User: The target is a DUF3088 domain-containing protein from Sphingomonas: MMRDRLFLLDPTFADPALPGRSFYCRDCVTIDGLLALFPQAAAGLDVIRVPYPRPRAAVVQAAGIANQNLPLLVFAQGADPTLADGRHGESWFAADLKTILRALHHRHGFPEAHP

The starting nanobody, numbered sequentially along its chain: EVQLVESGGGLVQAGESLRLSCAASGSDGPISNFGWYRQPPGKQREGVAAIFDDGEAFYAESVKGRFAISKANAKNTVYLQMNSLRPEDTAVYYCKVKDRDGSYWGQGTQVTVSS

A model of the two together, with the target as the first chain:
């Protein structure tokens, strides 16, 4: 049985449109903070790092060509659609940060994001 | 709040063209991507085309070479040029826009292609 897959951009990356600079993804860093702070909850996730350039092949396969933004949480088989914001083939996923955070709370036991 | 106004749908004969447009307003910040999805009769909604903030565009295999997505950044408007339409392209077409805060969907516009 596969674990939920959590796709995150590489922690730092270059952008060819902005040469000579190093970046991080604001949304991914939020989730990286949760992984660092709550390692027992994080142990249930298969964390996959993705290089910045598109096409992001593993992401496209999991969520389709229109859903290449990161972070992305792809639910393991038998997912509850009420925690998802998208579907591709038989896979349900959360792609908006608010949806991802809610799904991490309910599926993996992370604390709730404060409103 | 992001508001989406879709237009351009209708009834056409096979082989003809349509151009869909979707104007986004009310975004507090930059739009990270626009997408077009469609829901054929009795089927699940599927991604058709997406264009990202750097201008990269991606297409479903079923529409490559026939459909072209483009955007007018000054107007926050995305277009879908649909050429060589087939009866299989019959669907409700939805615009989707993503900004930093979340994803937003248009109300949908019907495209019907008769043989």
């Amino acid at each position: 049985m596969m674990r939920d897959r959590l796709f995150l951009l590489d922690p730092t990356f270059a952008d060819p449109a902005l040469p000579g600079r190093s970046f991080y993804c604001r949304d991914c860093v939020t989730i990286d903070g949760l992984l660092a702070l709550f390692p027992q909850a994080a142990a249930g996730l298969d964390v996959i790092r993705v290089p910045y350039p598109r096409p992001r092949a593993a992401v496209v396969q999991a969520a389709g060509i229109a859903n290449q933004n990161l972070p992305l949480l792809v639910f393991a088989q038998g997912a509850d659609p009420t925690l998802a914001d998208g579907r591709h083939g038989e896979s349900w996923f959360a792609a908006d940060l608010k949806t991802i955070l809610r799904a991490l709370h309910h599926r993996h036991g992370f604390p709730e994001a404060h409103p | 709040e992001v508001q989406l106004v879709e237009s351009g749908g209708g009834l056409v004969q096979a082989g003809e063209s349509l151009r869909l447009s979707c104007a986004a307003s009310g975004s507090d910040g930059p739009i990270s991507n626009f997408g077009w999805y469609r829901q054929p009769p009795g089927k699940q909604r599927e991604g058709v085309a997406a264009i990202f903030d750097d201008g990269e565009a991606f297409y479903a295999e079923s529409v490559k070479g026939r459909f072209a997505i483009s955007k007018a950044n000054a107007k926050n408007t995305v277009y879908l040029q649909m050429n060589s339409l087939r009866p299989e392209d019959t669907a409700v077409y939805y615009c989707k826009v993503k900004d930093r805060d979340g994803s937003y969907w248009g109300q949908g516009t019907q495209v019907t292609v008769s043989s």

All structures and outcomes here are model predictions, not experimental measurements.

What does S32N/F52K do in the first round?

Advisor: Computed binding goes down sharply, so the starting design remains the incumbent. In CDR2, Phe52 packs against target Arg54 and Gln68, while CDR1's Ser32 only grazes target Asn69. The variant has no reliable pose, but lysine plausibly brings repulsion with Arg54.

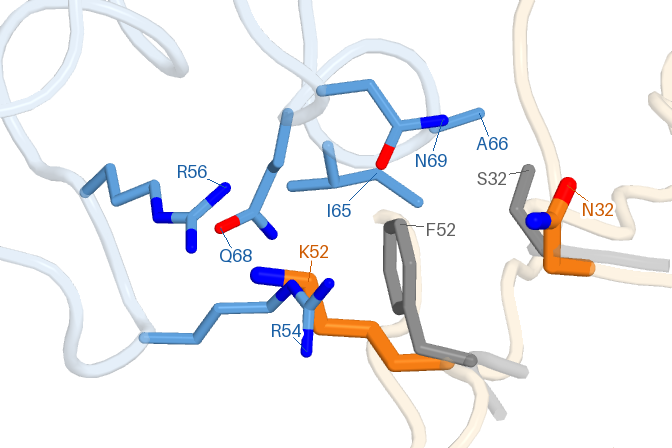
S32N/F52K overlaid on the earlier pose near target Arg54, Gln68 and Asn69, with old side chains gray, new ones orange and target residues blue. Dashes in these pictures mark polar contacts in a single prediction; the text goes by what most predictions agree on, which may be fewer bonds.

User: What about D54H/F58G, both in CDR2?

Advisor: It is predicted to bind far more weakly, with no dependable placement. Binder Asp54 forms a salt bridge with target Arg54, and Phe58 lies against target Arg54, Pro55 and Ile65. Losing either the charge or the ring could be responsible.

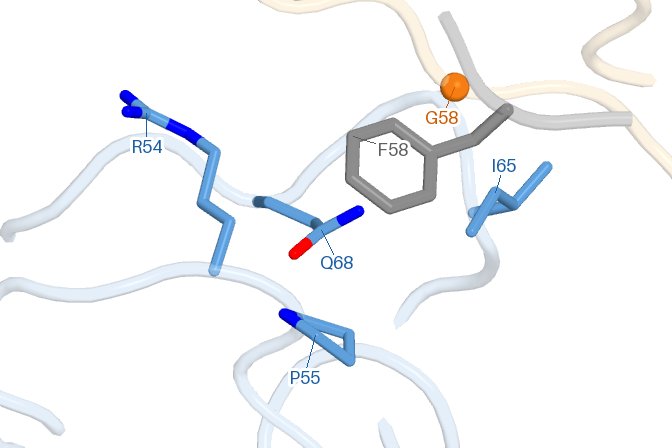
F58G beside target Arg54, Pro55 and Ile65.

User: And F52A/E56Y?

Advisor: By the model, it is much less likely to bind, and its position is uncertain. Alanine removes the ring at 52, while tyrosine removes the charge that lets CDR2's Glu56 pair with target Arg54.

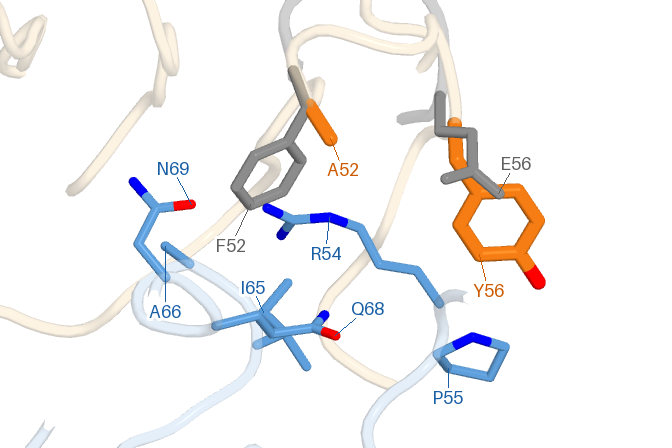
F52A/E56Y near target Arg54 and Gln68.

User: How does F52E/D101S fare?

Advisor: It is far inferior by the score, without a trustworthy pose. CDR3's Asp101 has no steady target contact, so suspicion falls on Phe52. Glutamate could complement target Arg54, but probably cannot replace a flat packing surface.

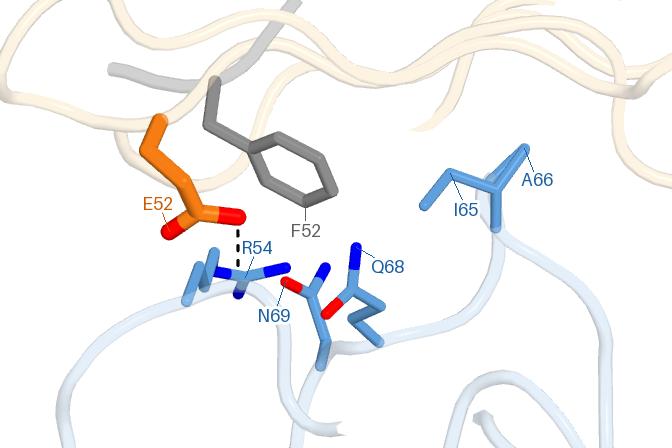
F52E near target Arg54 and Gln68.

User: What happens with R100Q/G102R in CDR3?

Advisor: Computed binding goes down. Gln100 replaces a like-charge encounter with target Arg26 by a hydrogen bond, and Arg102, like the glycine, only brushes target Asp96. These contacts don't explain the decline, though losing glycine might strain the loop.

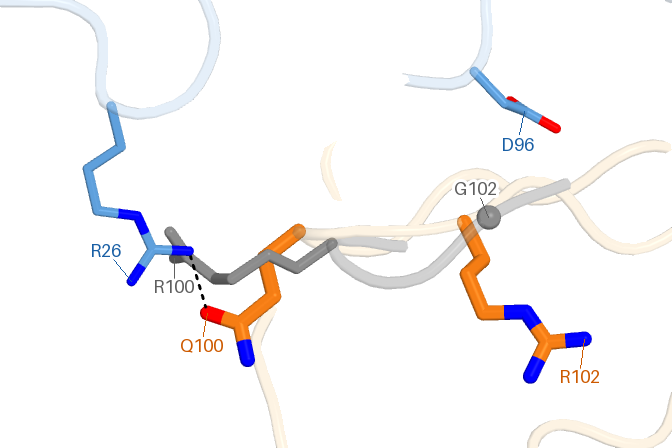
R100Q/G102R with target Arg26 and Asp96.

User: And D28T/R100Y?

Advisor: This is predicted to bind more tightly and becomes the incumbent. Tyr100 packs against target Arg26 and makes a backbone hydrogen bond with it, replacing two neighboring positive charges with a compatible pair. CDR1's position 28 has no steady contact before or after, though its contribution cannot be excluded.

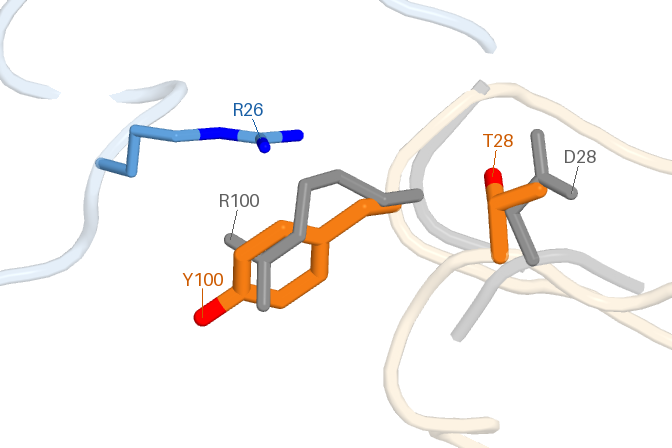
D28T/R100Y with target Arg26.

User: What does F58I/K98I/S103N do to that design?

Advisor: It is much less likely to bind, by the model, and finds no convincing pose. Besides Phe58's ring, it replaces two CDR3 partners of target Asp96: the salt-bridging Lys98 and the hydrogen-bonding Ser103. Isoleucine cannot supply lysine's charge.

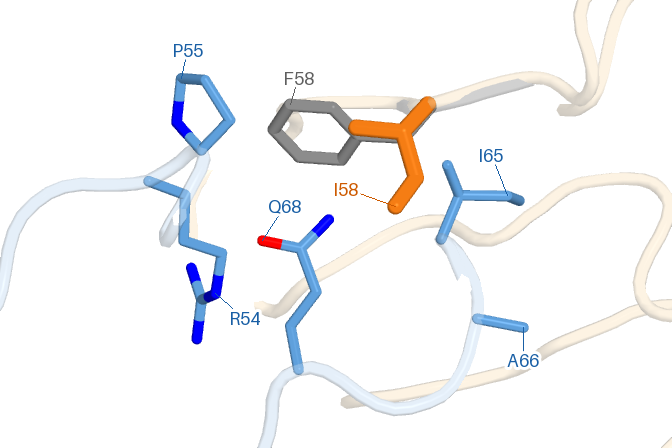
F58I overlaid on the earlier pose near target Arg54, Pro55 and Ile65.

User: How about Y59L/S103Q?

Advisor: By the score, it is inferior. CDR2's position 59 skims target Ile65 either way. Gln103 keeps the backbone hydrogen bond to target Asp96 and reaches target Ala95's backbone, but loses serine's other bond to Asp96. Lys98 also switches its salt bridge from target Asp96 to Asp27, so the longer side chain may disturb this network.

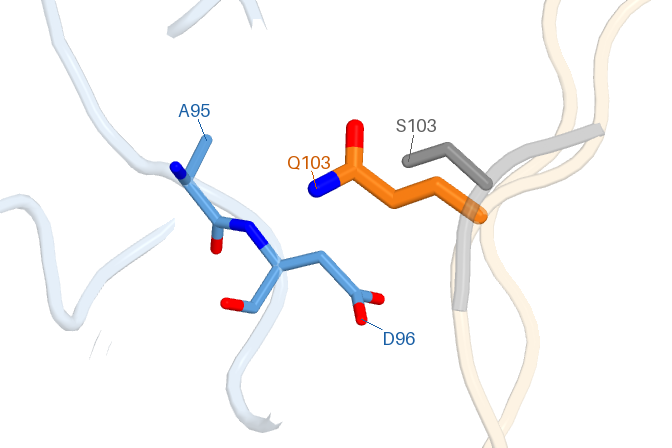
S103Q beside target Ala95 and Asp96.

User: What comes of F52H/Y59I?

Advisor: Computed binding goes down steeply, leaving no reliable pose. Tyr59 is peripheral, so the likelier cause is histidine, whose smaller, more polar ring may fit poorly against target Arg54 and Gln68.

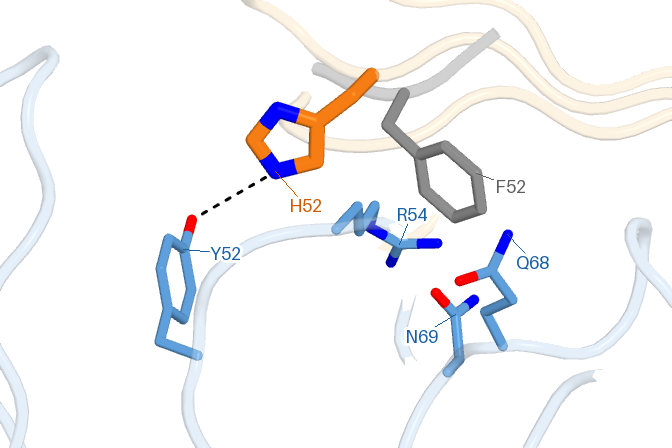
F52H near the target's Tyr52, Arg54 and Gln68.

User: And S32T/N33F/S103T?

Advisor: It is predicted to bind much more weakly. In the incumbent, CDR1's Ser32 and Asn33 both hydrogen-bond to target Asn69; now Thr32 loses touch and Phe33 merely packs there. Thr103 hardly reaches target Asp96, Lys98 loses its salt bridge, and Phe52 leaves target Gln68. The polar anchoring seems to unravel.

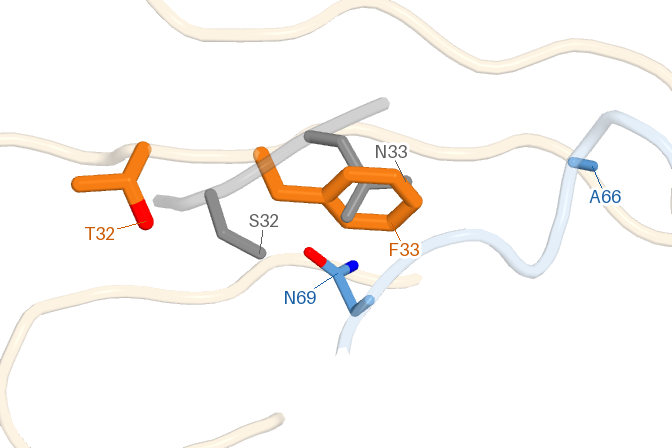
S32T/N33F near target Ala66 and Asn69.

User: What about F52H/F58M/Y59H?

Advisor: It is far inferior by the score and cannot be placed with confidence. Both phenylalanines against target Arg54 are replaced, and flexible methionine may be a poor substitute for a rigid ring.

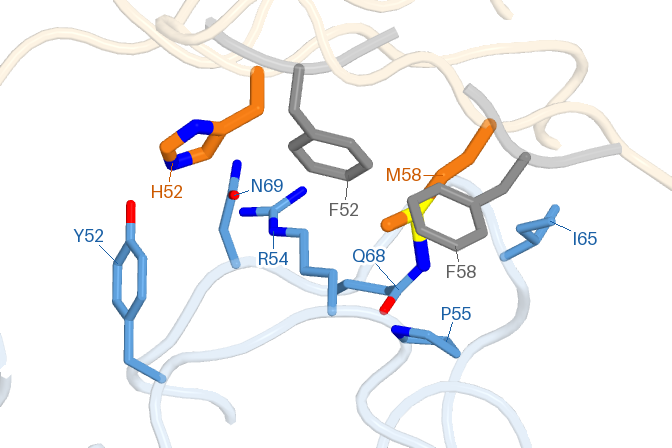
F52H/F58M near target Arg54, Pro55 and Gln68.

User: How does F52Y/E56Q do?

Advisor: Computed binding goes up, making this the incumbent. Tyr52 retains the packing on target Arg54 and Gln68 and adds hydrogen bonds to the backbone of target Ile65, Asn67 and Gln68. Binder Ala50 and Phe58 pick up contact with Ile65. Gln56 gives up the salt bridge to Arg54, so the added hydroxyl is the likelier benefit, though neither change is tested alone.

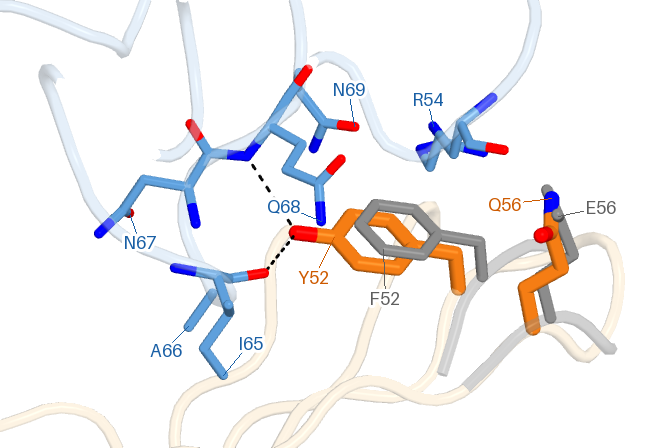
F52Y/E56Q with target Arg54, Ile65, Asn67 and Gln68.

User: What follows from A50L/K96H/Y100E?

Advisor: By the model, it is far less likely to bind, with no settled pose. CDR2's Ala50 sits against target Ile65 and Ala66, where leucine may be too bulky. In CDR3, histidine may not reproduce Lys96's hydrogen bond to target Asn67, and glutamate removes the ring against target Arg26.

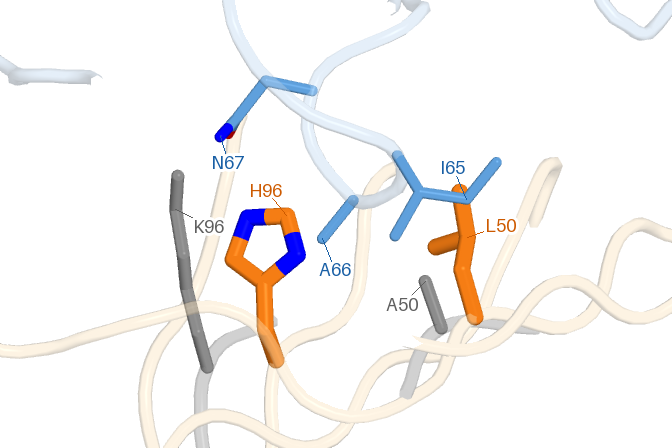
A50L/K96H near target Ile65, Ala66 and Asn67.

User: And Y52D/K96N?

Advisor: Predicted binding is much weaker, and the pose is unreliable. Aspartate lacks Tyr52's ring and reach, while asparagine may be too short to meet target Asn67 as Lys96 does.

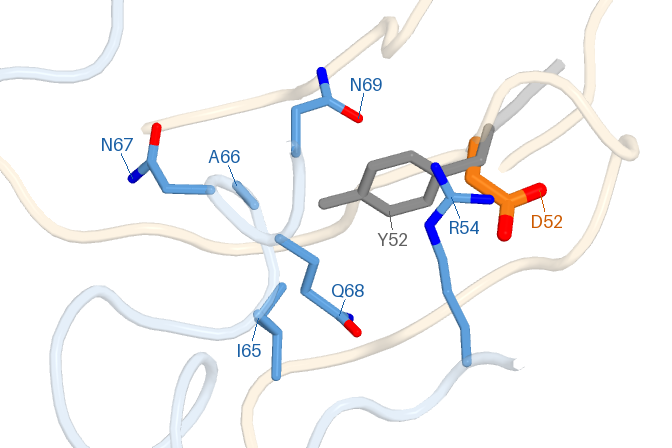
Y52D overlaid on the earlier pose near target Arg54 and the Ile65–Asn69 loop.

User: What does N33E/F58L/D101I give?

Advisor: Computed binding goes down heavily, with no credible placement. Glutamate puts a charge where Asn33 hydrogen-bonds to target Asn69, and leucine lacks Phe58's flat face against target Arg54 and Pro55. Either seems more consequential than replacing the noncontacting Asp101.

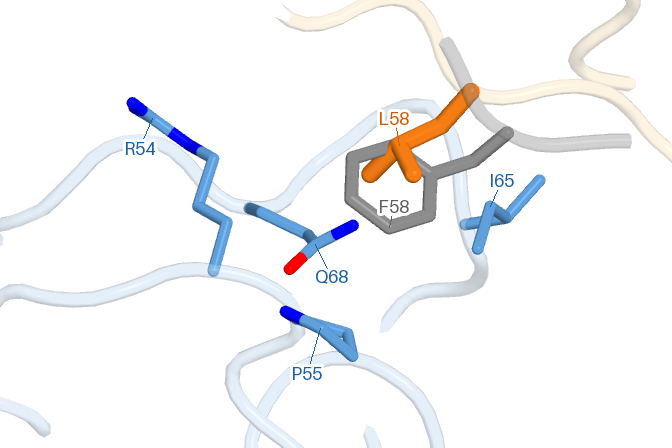
F58L beside target Arg54, Pro55 and Ile65.

User: How about N33G/D53N/Y100H?

Advisor: It is inferior by the score. Gly33 loses the hydrogen bond to target Asn69, and His100 trades tyrosine's contacts with target Arg26 for a hydrogen bond to target Asp27. CDR2's position 53 stays marginal. New contacts from binder Tyr37 and Tyr52 apparently don't compensate.

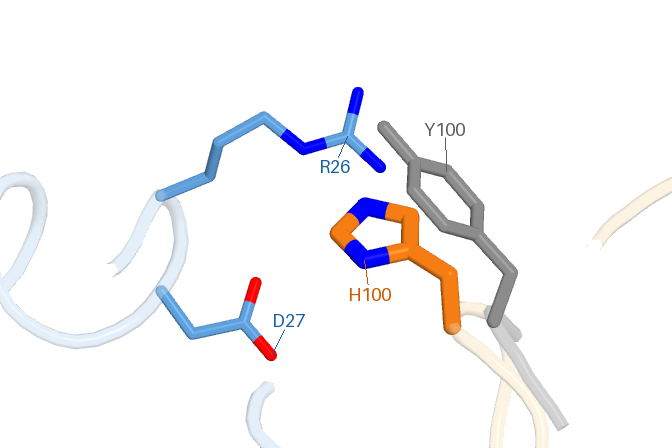
Y100H with target Arg26 and Asp27.

User: And S32L/A57T/Y59T?

Advisor: The model makes it more likely to bind, and it becomes the incumbent. Leu32 loses serine's hydrogen bond to target Asn69, but Asn33 gains one to target Ala66's backbone. In CDR2, Thr57 makes no steady contact, Thr59 still only skims target Ile65, and Ala50 loses its Ile65 contact. The contacts don't clearly explain the gain.

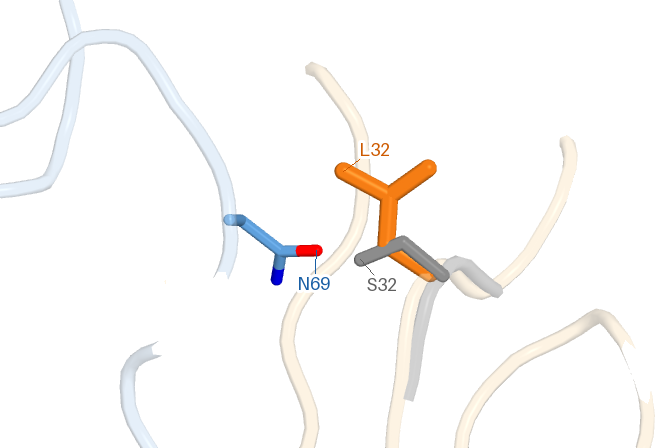
S32L beside target Asn69.

User: Which design is best overall, and what does this target want?

Advisor: That last incumbent, carrying D28T/S32L/F52Y/E56Q/A57T/Y59T/R100Y, has a confidently modelled interface and is predicted to bind far more tightly than the start: EVQLVESGGGLVQAGESLRLSCAASGSTGPILNFGWYRQPPGKQREGVAAIYDDGQTFTAESVKGRFAISKANAKNTVYLQMNSLRPEDTAVYYCKVKDYDGSYWGQGTQVTVSS

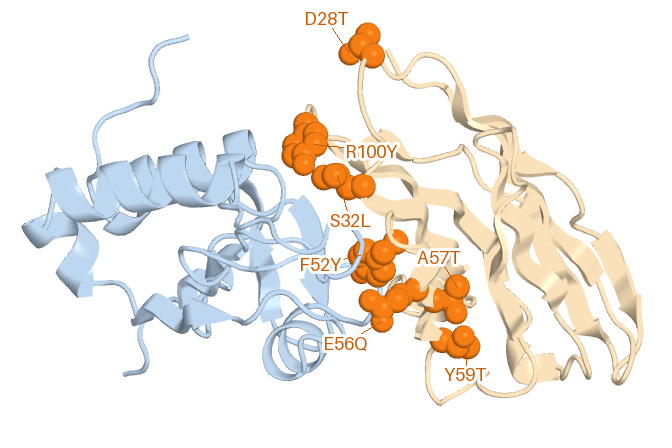
The final complex, with the target pale blue, the binder pale orange and side chains that differ from the start as orange spheres.

The predictions favor aromatic rings and an acid around target Arg54: binder Tyr52, Phe58 and Asp54. Tyr52 also hydrogen-bonds to the target's Ile65–Asn69 loop, as do Asn33, Lys96 and framework Tyr37, with small Ala50 fitting alongside. Target Asp96 is served by positive Lys98 and small, polar Ser103, while framework Gln44 holds target Arg87 and Gly89.

Tyrosine is the best-faring option at binder position 100, although its Arg26 contact is not among those of the final interface. Positions 28, 32, 56, 57 and 59 tolerate change.

Since changes always come in combination, individual blame is an inference. Still, the predictions argue against small, charged or histidine side chains at 52, removing the ring at 58, replacing Asn33, Lys96 or Lys98, and enlarging Ala50 or Ser103.